# A nanobody on the helical surface of DgcN

The nanobody covers a mostly helical patch of the diguanylate cyclase DgcN from Anaerotignum propionicum. Hydrophobic side chains fill the middle of the patch, with a glutamine and a lysine-bearing loop on one side and acidic residues on the other.

Target sequence: MNRNGFQVDLEREYADVSGLGVLYFDLNNLKETNDKYGHAAGDALLRRIADVLRLICAQLKHAKCYRVGGDEFVLLLTQSTREALKYCAEMFGDCMDNHNQNETLPCSVAVGQAYSEGPCNPEMLVSQADHAMYRCKQMMKDL

Starting nanobody: QVQLQESGGGLVQAGGSLRLSCAASGNTPILLAMGWYRQAPGKEREFVAAIRITGKAYYADSVKGRFTISRDNAKNTVYLQMNSLKPEDTAVYYCASFGGDYWGQGTQVTVSS

The predicted pose of the binder on its target:
């Protein structure tokens, strides 16, 4: 789903829900990849992320995934728990690790998560996940 | 949507072996992670084994060393090899997708003394 569908869903389907989990994703080094290997290489990395997210959402009844920017994606999970959200993040990591073993150009993704058990403003929760993703991105650069 | 189908259950004598299969179908047939659970009559469902897409496996203490979980991604199938079976292993065995949202119908395993 795209940015417009994301904003509509946040306003309609996720307002004041309970058990809301957010995963926020950012593809590392997209500009560098495009500059060094061409836009086709960058597009292949983005498709890989999208494909993994679609696979995850197809296997969860209460998950939807969105592309919200050029290199940013969001997964929303409702009727969930903090542990279920953590498990979902781990499955994403497993899929990426498994895929990267077979590729010469590995796909590196920063991930942030946020969870609210009680009713919340979904836009604020997404912002929390975004900030957590940004901290993850900075730690990955320092390695 | 994912549909899961177990097979391979049956009656076996104590000390024997069975191999269960869980085949996935639907829009996204690849199993990201799968768990085996079992439920004996009048008891709560309990965890048996799980395997991630990476091949990493986890086992309940009661089955560790006797059961082996594996996967064949080309067939979208996960297996549970059950060796050294005991009467206590008698149950309906279910496979479930990660997150617990999709379950098979179950297959009966009966271990006689």
């Amino acid at each position: 789903m795209n940015r417009n569908g994301f904003q509509v869903d946040l306003e309609r389907e996720y307002a004041d829900v309970s058990g809301l989990g957010v995963l926020y994703f950012d593809l590392n080094n997209l500009k560098e990849t495009n500059d060094k290997y061409g836009h086709a290489a960058g597009d292949a990395l983005l498709r890989r992320i999208a494909d993994v997210l679609r696979l995850i959402c197809a296997q969860l009844k209460h998950a939807k995934c969105y592309r919200v920017g050029g290199d940013e994606f969001v997964l929303l999970l409702t009727q969930s728990t903090r542990e279920a959200l953590k498990y979902c993040a781990e499955m994403f990591g497993d899929c990426m690790d498994n895929h990267n073993q077979n590729e010469t150009l590995p796909c590196s993704v920063a991930v942030g998560q946020a969870y609210s058990e009680g009713p919340c403003n979904p836009e604020m929760l997404v912002s929390q996940a975004d900030h957590a993703m940004y901290r993850c991105k900075q730690m990955m650069k320092d390695l | 949507q994912v549909q899961l189908q177990e097979s391979g259950g049956g009656l076996v004598q104590a000390g024997g072996s069975l191999r269960l299969s869980c085949a996935a179908s639907g829009n996204t047939p690849i199993l990201l992670a799968m768990g085996w659970y079992r439920q004996a009559p009048g008891k709560e469902r309990e965890f048996v084994a799980a395997i991630r897409i990476t091949g990493k496996a986890y086992y309940a203490d009661s089955v560790k060393g006797r059961f082996t979980i594996s996967r064949d991604n080309a067939k979208n199938t996960v297996y549970l090899q059950m060796n050294s079976l005991k009467p206590e292993d008698t149950a309906v065995y279910y496979c479930a997708s990660f997150g617990g949202d999709y379950w098979g119908q179950g297959t009966q395993v009966t271990v006689s003394s």

All structures and binding outcomes here are predictions, with no experimental measurements behind them. Numbering is sequential along each chain and follows no antibody scheme. Each trial mutates the parent sequence, meaning the best design so far, and is compared with it.

## CDR1 and CDR3 around target Q59

Binder L32, in CDR1, rests against target L55, I56, Q59 and C95, and its backbone hydrogen-bonds to Q59. Would L32->I hurt the binder's grip?

Result: No, the predicted grip improves greatly, and the mutation is kept. Isoleucine preserves those contacts and adds target M91, while binder T28 gains a hydrogen bond to Q59. Branching nearer the backbone probably fits this hydrophobic patch better.

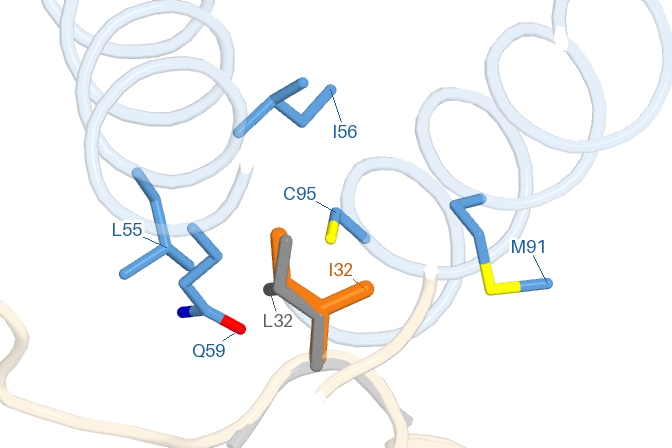
L32->I among target L55, I56, Q59, M91 and C95, with the old side chain gray, the new one orange and target residues blue. In every panel, a dashed line is a polar contact in that particular model; the text follows the consensus of the predictions, so the two can differ.

Binder P29 leans on target L55, while G99 in CDR3 grazes target L60 and Y87. Is the variant with P29->G and G99->R a stronger binder?

Result: No, it is predicted to be far weaker, with no reliable bound position. Losing proline may loosen CDR1, or arginine may not suit its surroundings in this parent sequence.

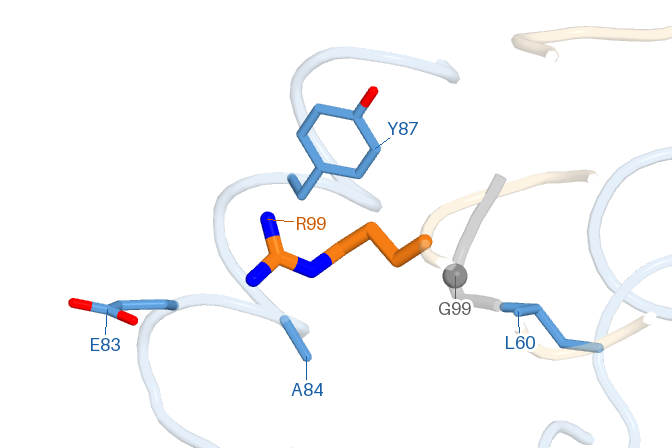
G99->R beside target L60, E83, A84 and Y87.

Binder L31 only brushes target Q59, as G99 does target L60 and Y87. Do L31->W and G99->S leave binding better or worse?

Result: Worse, by prediction. W31 lies against Q59 and S99 hydrogen-bonds to its backbone, but binder T28 loses its bond to Q59 and binder F98 loses contact with target I56 and Q59. The new contacts seem to displace more useful ones.

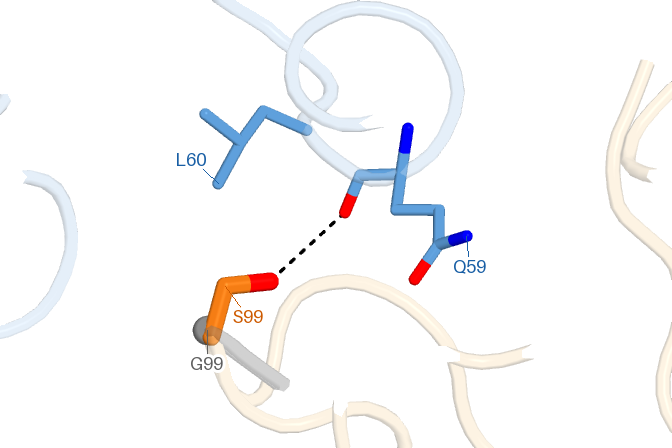
G99->S next to target Q59 and L60.

In CDR3, S97 scarcely reaches target Q59, while D101 lies against target K61 and forms backbone hydrogen bonds with it. Is binding lower or higher after S97->N and D101->T?

Result: Computed binding is much lower. Both new residues hydrogen-bond to the Q59 backbone, but the K61 bonds disappear. So do binder V2's contact with Q59, T28's bond to it and P29's contact with target L55, suggesting an unfavorable shift in how the loops sit.

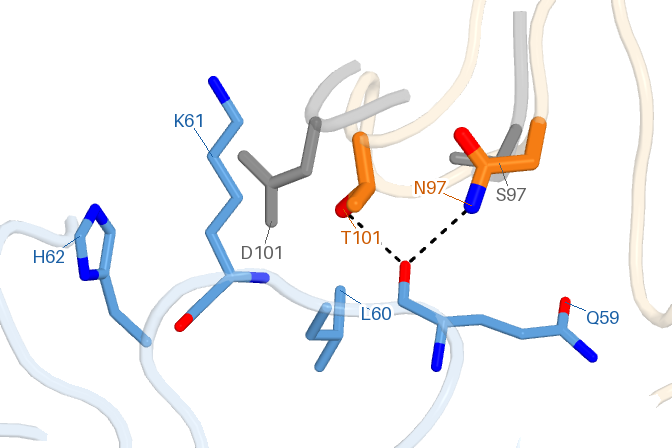
D101->T and S97->N near target Q59, L60, K61 and H62.

Binder T28 touches and hydrogen-bonds to target Q59, and binder Y102 lies along target Q59 and K61. Would you expect T28->S with Y102->D to help the binder engage?

Result: No, engagement is expected to suffer badly, and no dependable complex emerges. Both side chains shrink, which may remove packing around Q59, but neither can be blamed alone.

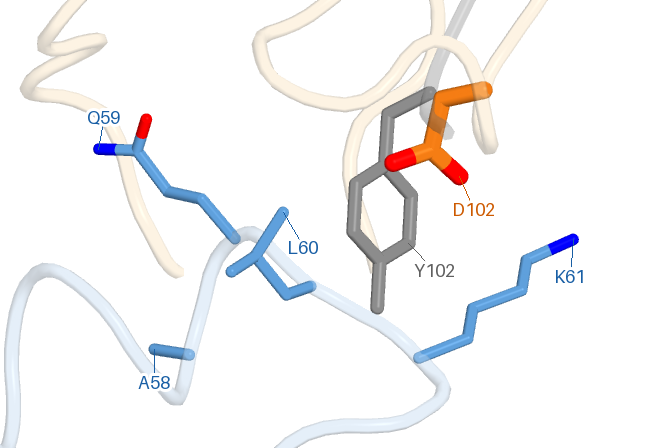
Y102->D beside target A58, Q59, L60 and K61.

Binder I30 touches target L55 and bonds to Q59 through its backbone, while binder D101 holds target K61. Are I30->L and D101->W likely to make the binder stickier?

Result: No, it is predicted to be far less sticky and cannot be placed with confidence. Tryptophan may be too bulky beside the target loop, or leucine may fit L55 poorly.

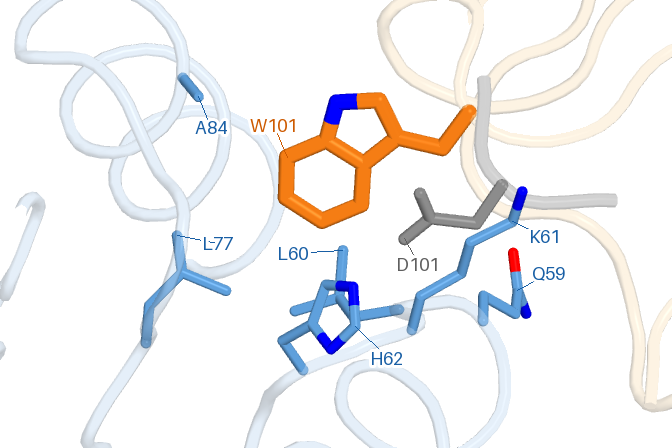
D101->W near target Q59, L60, K61 and H62.

## CDR2 and the acidic edge

Binder R52 forms salt bridges with target E90 and D94 and rests on M91, while binder T54 touches D94. Would R52->K with T54->Q hurt the grip?

Result: Yes, modelled binding weakens. K52 keeps M91 and the D94 salt bridge, and Q54 still touches D94, but the E90 bridge is gone. Arginine's broad charged group probably spans these acids better than lysine's amine, although Q54 may also contribute to the loss.

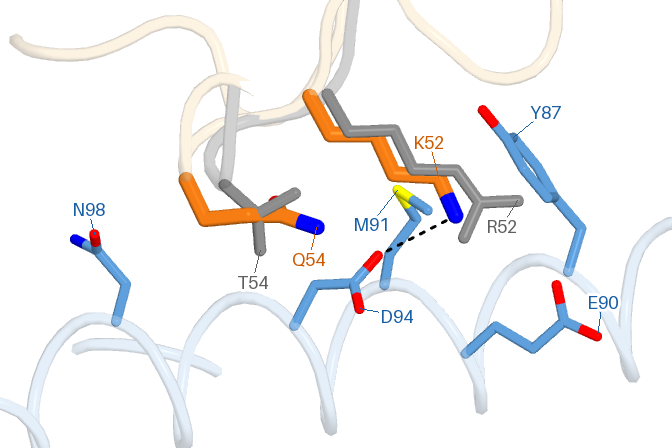
R52->K and T54->Q facing target E90, M91 and D94.

## The hydrophobic center and its rim

Binder L31 skims target Q59, while I32 nestles among target L55, I56, Q59, M91 and C95. Is the variant with L31->I and I32->L a stronger binder?

Result: No, it is predicted to be weaker. I31 remains marginal, and position 32 loses M91, although binder A33 now meets that residue. This agrees with the first trial's preference for isoleucine at 32.

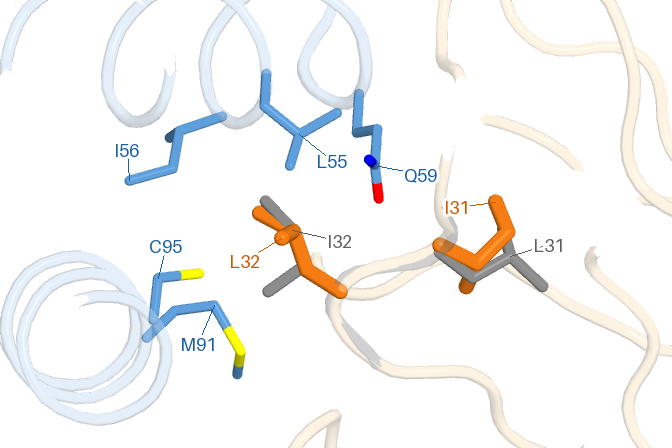
I32->L and L31->I with target L55, I56, Q59, M91 and C95.

Binder G99 makes only glancing contact with target L60 and Y87. Does G99->R alone leave binding better or worse?

Result: Far worse in the prediction, with no trustworthy bound arrangement. In this parent sequence, arginine is enough to do the damage, perhaps because the loop as it stands cannot accommodate a long, charged side chain.

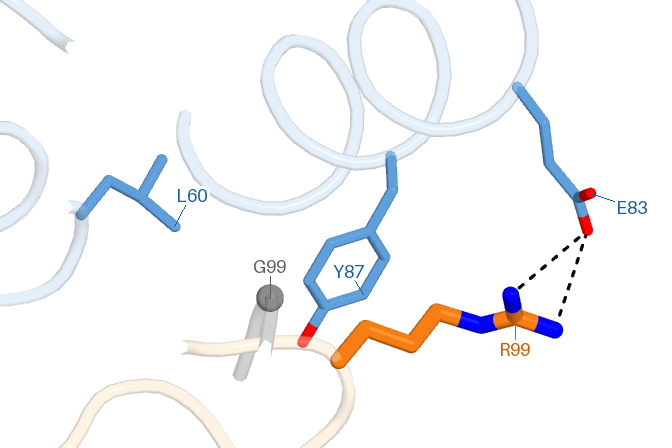
G99->R near target L60, E83 and Y87.

Binder N27, in CDR1, just reaches target A58. Is binding lower or higher after N27->F?

Result: Neither; computed binding is essentially the same, and the parent sequence stays. F27 finds no lasting contact, and binder T28 loses its hydrogen bond to target Q59. Position 27 appears too peripheral for the ring to help.

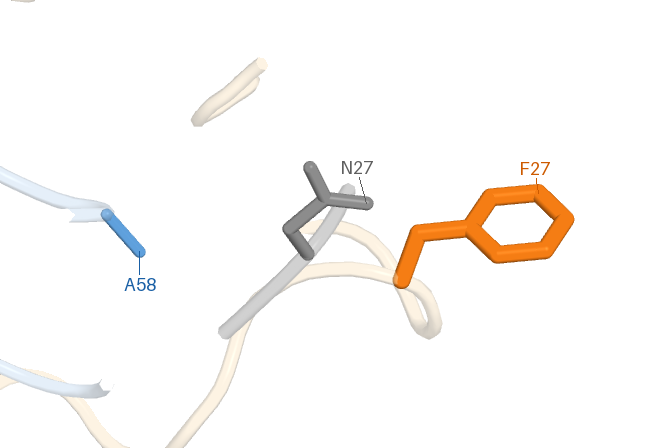
N27->F beside target A58.

Binder L31 lightly touches target Q59, and Y102 rests against target Q59 and K61. Would you expect L31->H with Y102->K to help engagement?

Result: No, the pair is predicted to hinder it severely. No convincing complex forms, so there are no contacts to explain the loss or assign it to either mutation.

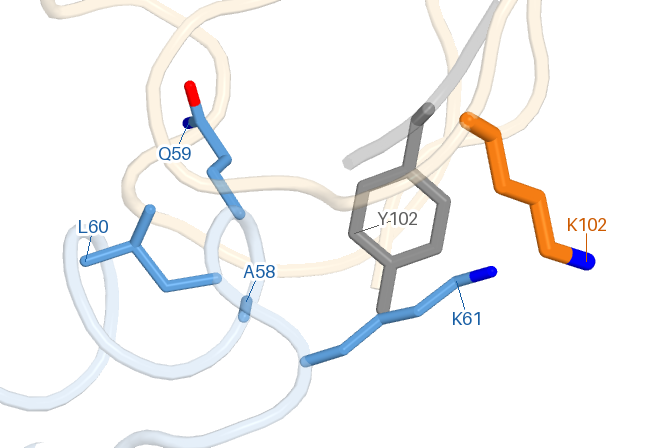
Y102->K, laid onto the parent sequence's pose, near target A58, Q59, L60 and K61.

## The K61 loop and the neighboring helices

Binder Y58, in CDR2, has no stable target contact, while D101 touches and hydrogen-bonds to target K61. Are Y58->E and D101->S likely to make the binder stickier?

Result: Yes, it is predicted to be stickier, and both mutations join the parent sequence. S101 keeps the K61 interactions, E58 stays out of steady contact, and binder T28 loses its bond to target Q59. These contacts do not explain the gain.

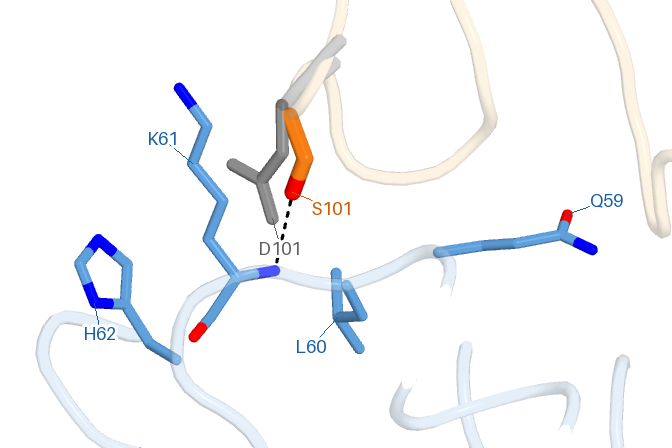
D101->S alongside target Q59, L60, K61 and H62.

Binder A33 sits just within reach of target Y87 and M91. Would A33->Y hurt the grip?

Result: Yes, predicted binding weakens sharply, and the binder has no reliable placement. The space beside this helix probably admits a methyl group but not an aromatic ring.

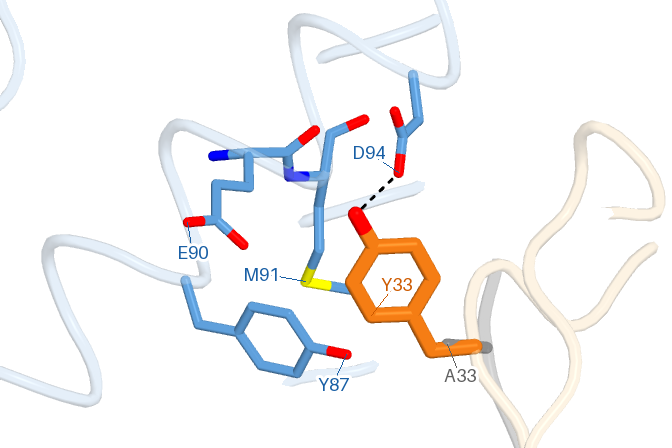
A33->Y facing target Y87, E90, M91 and D94.

Binder I32 contacts target L55, I56, Q59, M91 and C95. Is the I32->T variant a stronger binder?

Result: No, it is modelled as far weaker, with its bound position uncertain. Threonine branches like isoleucine but is smaller and polar, so the site seems to need hydrophobic bulk as well as shape.

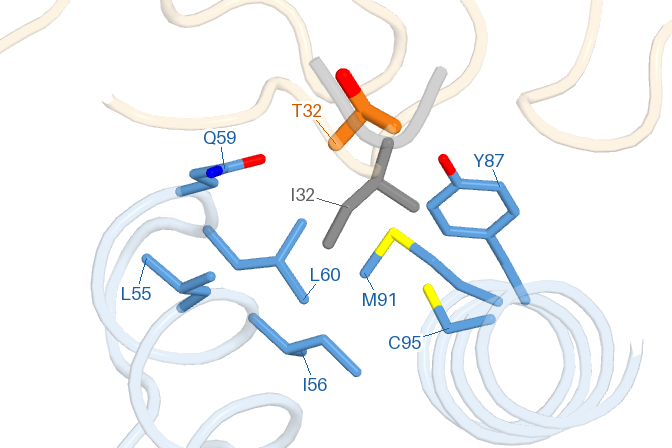
I32->T among target L55, I56, Q59, M91 and C95.

Binder I53 rests on target D94 and C95, while F98 lies among target I56, Q59, L60, Y87 and M91. Do I53->V and F98->Y leave binding better or worse?

Result: Much worse, by computation, and no dependable pose remains. Valine may give up useful packing, or tyrosine may bury a hydroxyl in largely nonpolar surroundings; the trial cannot separate these effects.

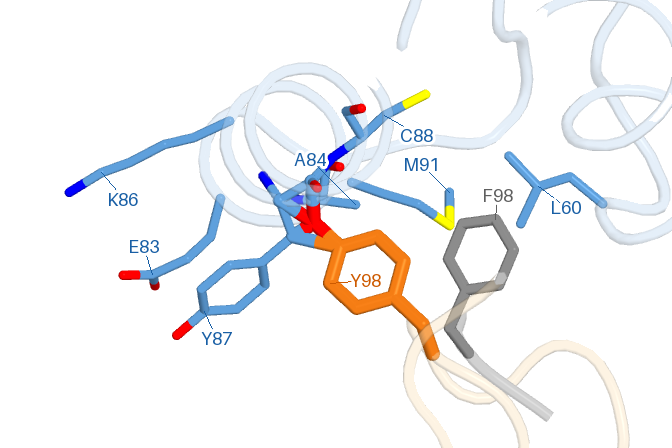
F98->Y near target L60, Y87, C88 and M91.

Binder I53 meets target D94 and C95, and across the interface Y102 meets target Q59 and K61. Is binding lower or higher after I53->W and Y102->T?

Result: Predicted binding is far lower, with no well-defined complex. Tryptophan could crowd the helix, while threonine could be too short to cover Q59 and K61.

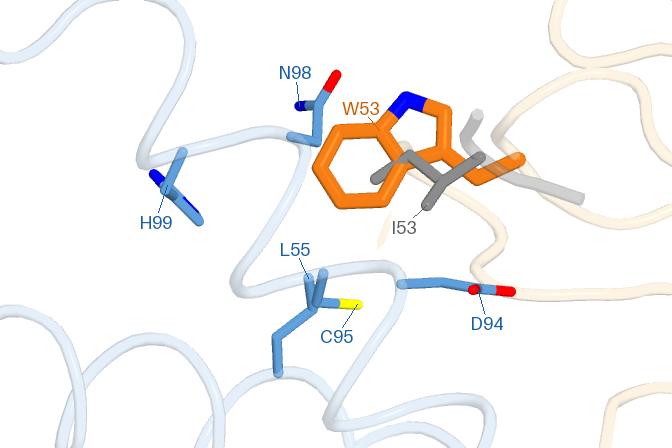
I53->W beside target L55, D94, C95 and N98.

Binder G99 still only skirts target L60 and Y87, and Y102 lies over target Q59 and K61. Would you expect G99->R with Y102->R to help engagement?

Result: Yes, the pair is expected to help, and both are carried forward. R99 settles against Y87, and R102 keeps Q59 and K61. Binder V2 gains a backbone hydrogen bond with target A58, binder A33 closes onto target Y87 and M91, and binder S101 loses its own backbone's bond to K61. Since G99->R alone was harmful earlier, its effect probably depends on R102 or on the inherited S101 and E58.

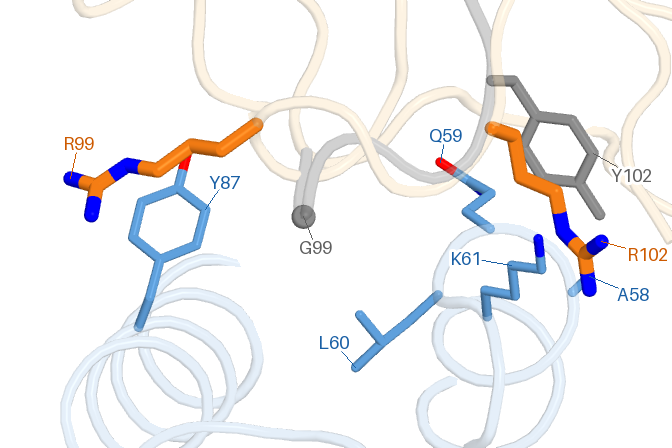
Y102->R and G99->R with target A58, Q59, L60, K61 and Y87.

Binder I53 now lies against target D94, C95 and N98. Is I53->Q likely to make the binder stickier?

Result: No, it is predicted to be much less sticky. Q53 retains only C95, and new contacts from binder R102 to target A58 and L60 do not compensate. A branched, nonpolar side chain apparently covers this stretch of helix better.

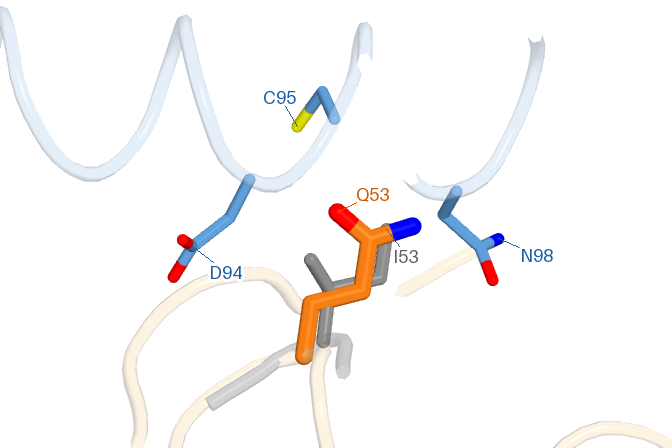
I53->Q against target D94, C95 and N98.

## The whole interface

The best design carries L32->I, Y58->E, G99->R, D101->S and Y102->R. It is predicted to bind far better than the starting nanobody, with a confidently modelled interface.

Final sequence: QVQLQESGGGLVQAGGSLRLSCAASGNTPILIAMGWYRQAPGKEREFVAAIRITGKAEYADSVKGRFTISRDNAKNTVYLQMNSLKPEDTAVYYCASFRGSRWGQGTQVTVSS

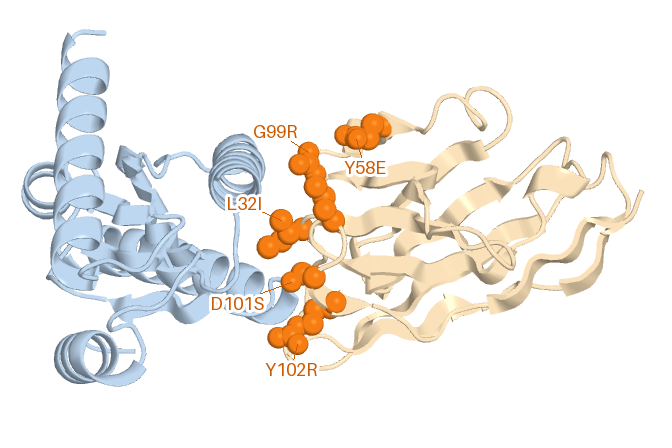
The final complex, with the target pale blue, the binder pale orange and side chains that differ from the start as orange spheres.

The predictions favor a closely fitted hydrophobic center. Isoleucine at binder position 32 reaches from target L55 and I56 to M91 and C95, and outperforms both leucine and threonine. Binder I53 covers target D94, C95 and N98, while a small A33 suits the space beside target Y87 and M91. Binder F98 packs broadly across the center, though it is never mutated alone.

At the edges, the favored design pairs binder R52 with target E90 and D94, holds target Q59 with the CDR1 backbone, and meets target K61 with a small, polar S101. Arginines at binder 99 and 102 are supported only as a pair, in the presence of S101 and E58.

The predictions argue against the polar replacements tried at binder 32 and 53, a large ring at 33, and new hydrogen bonds that come at the cost of existing packing.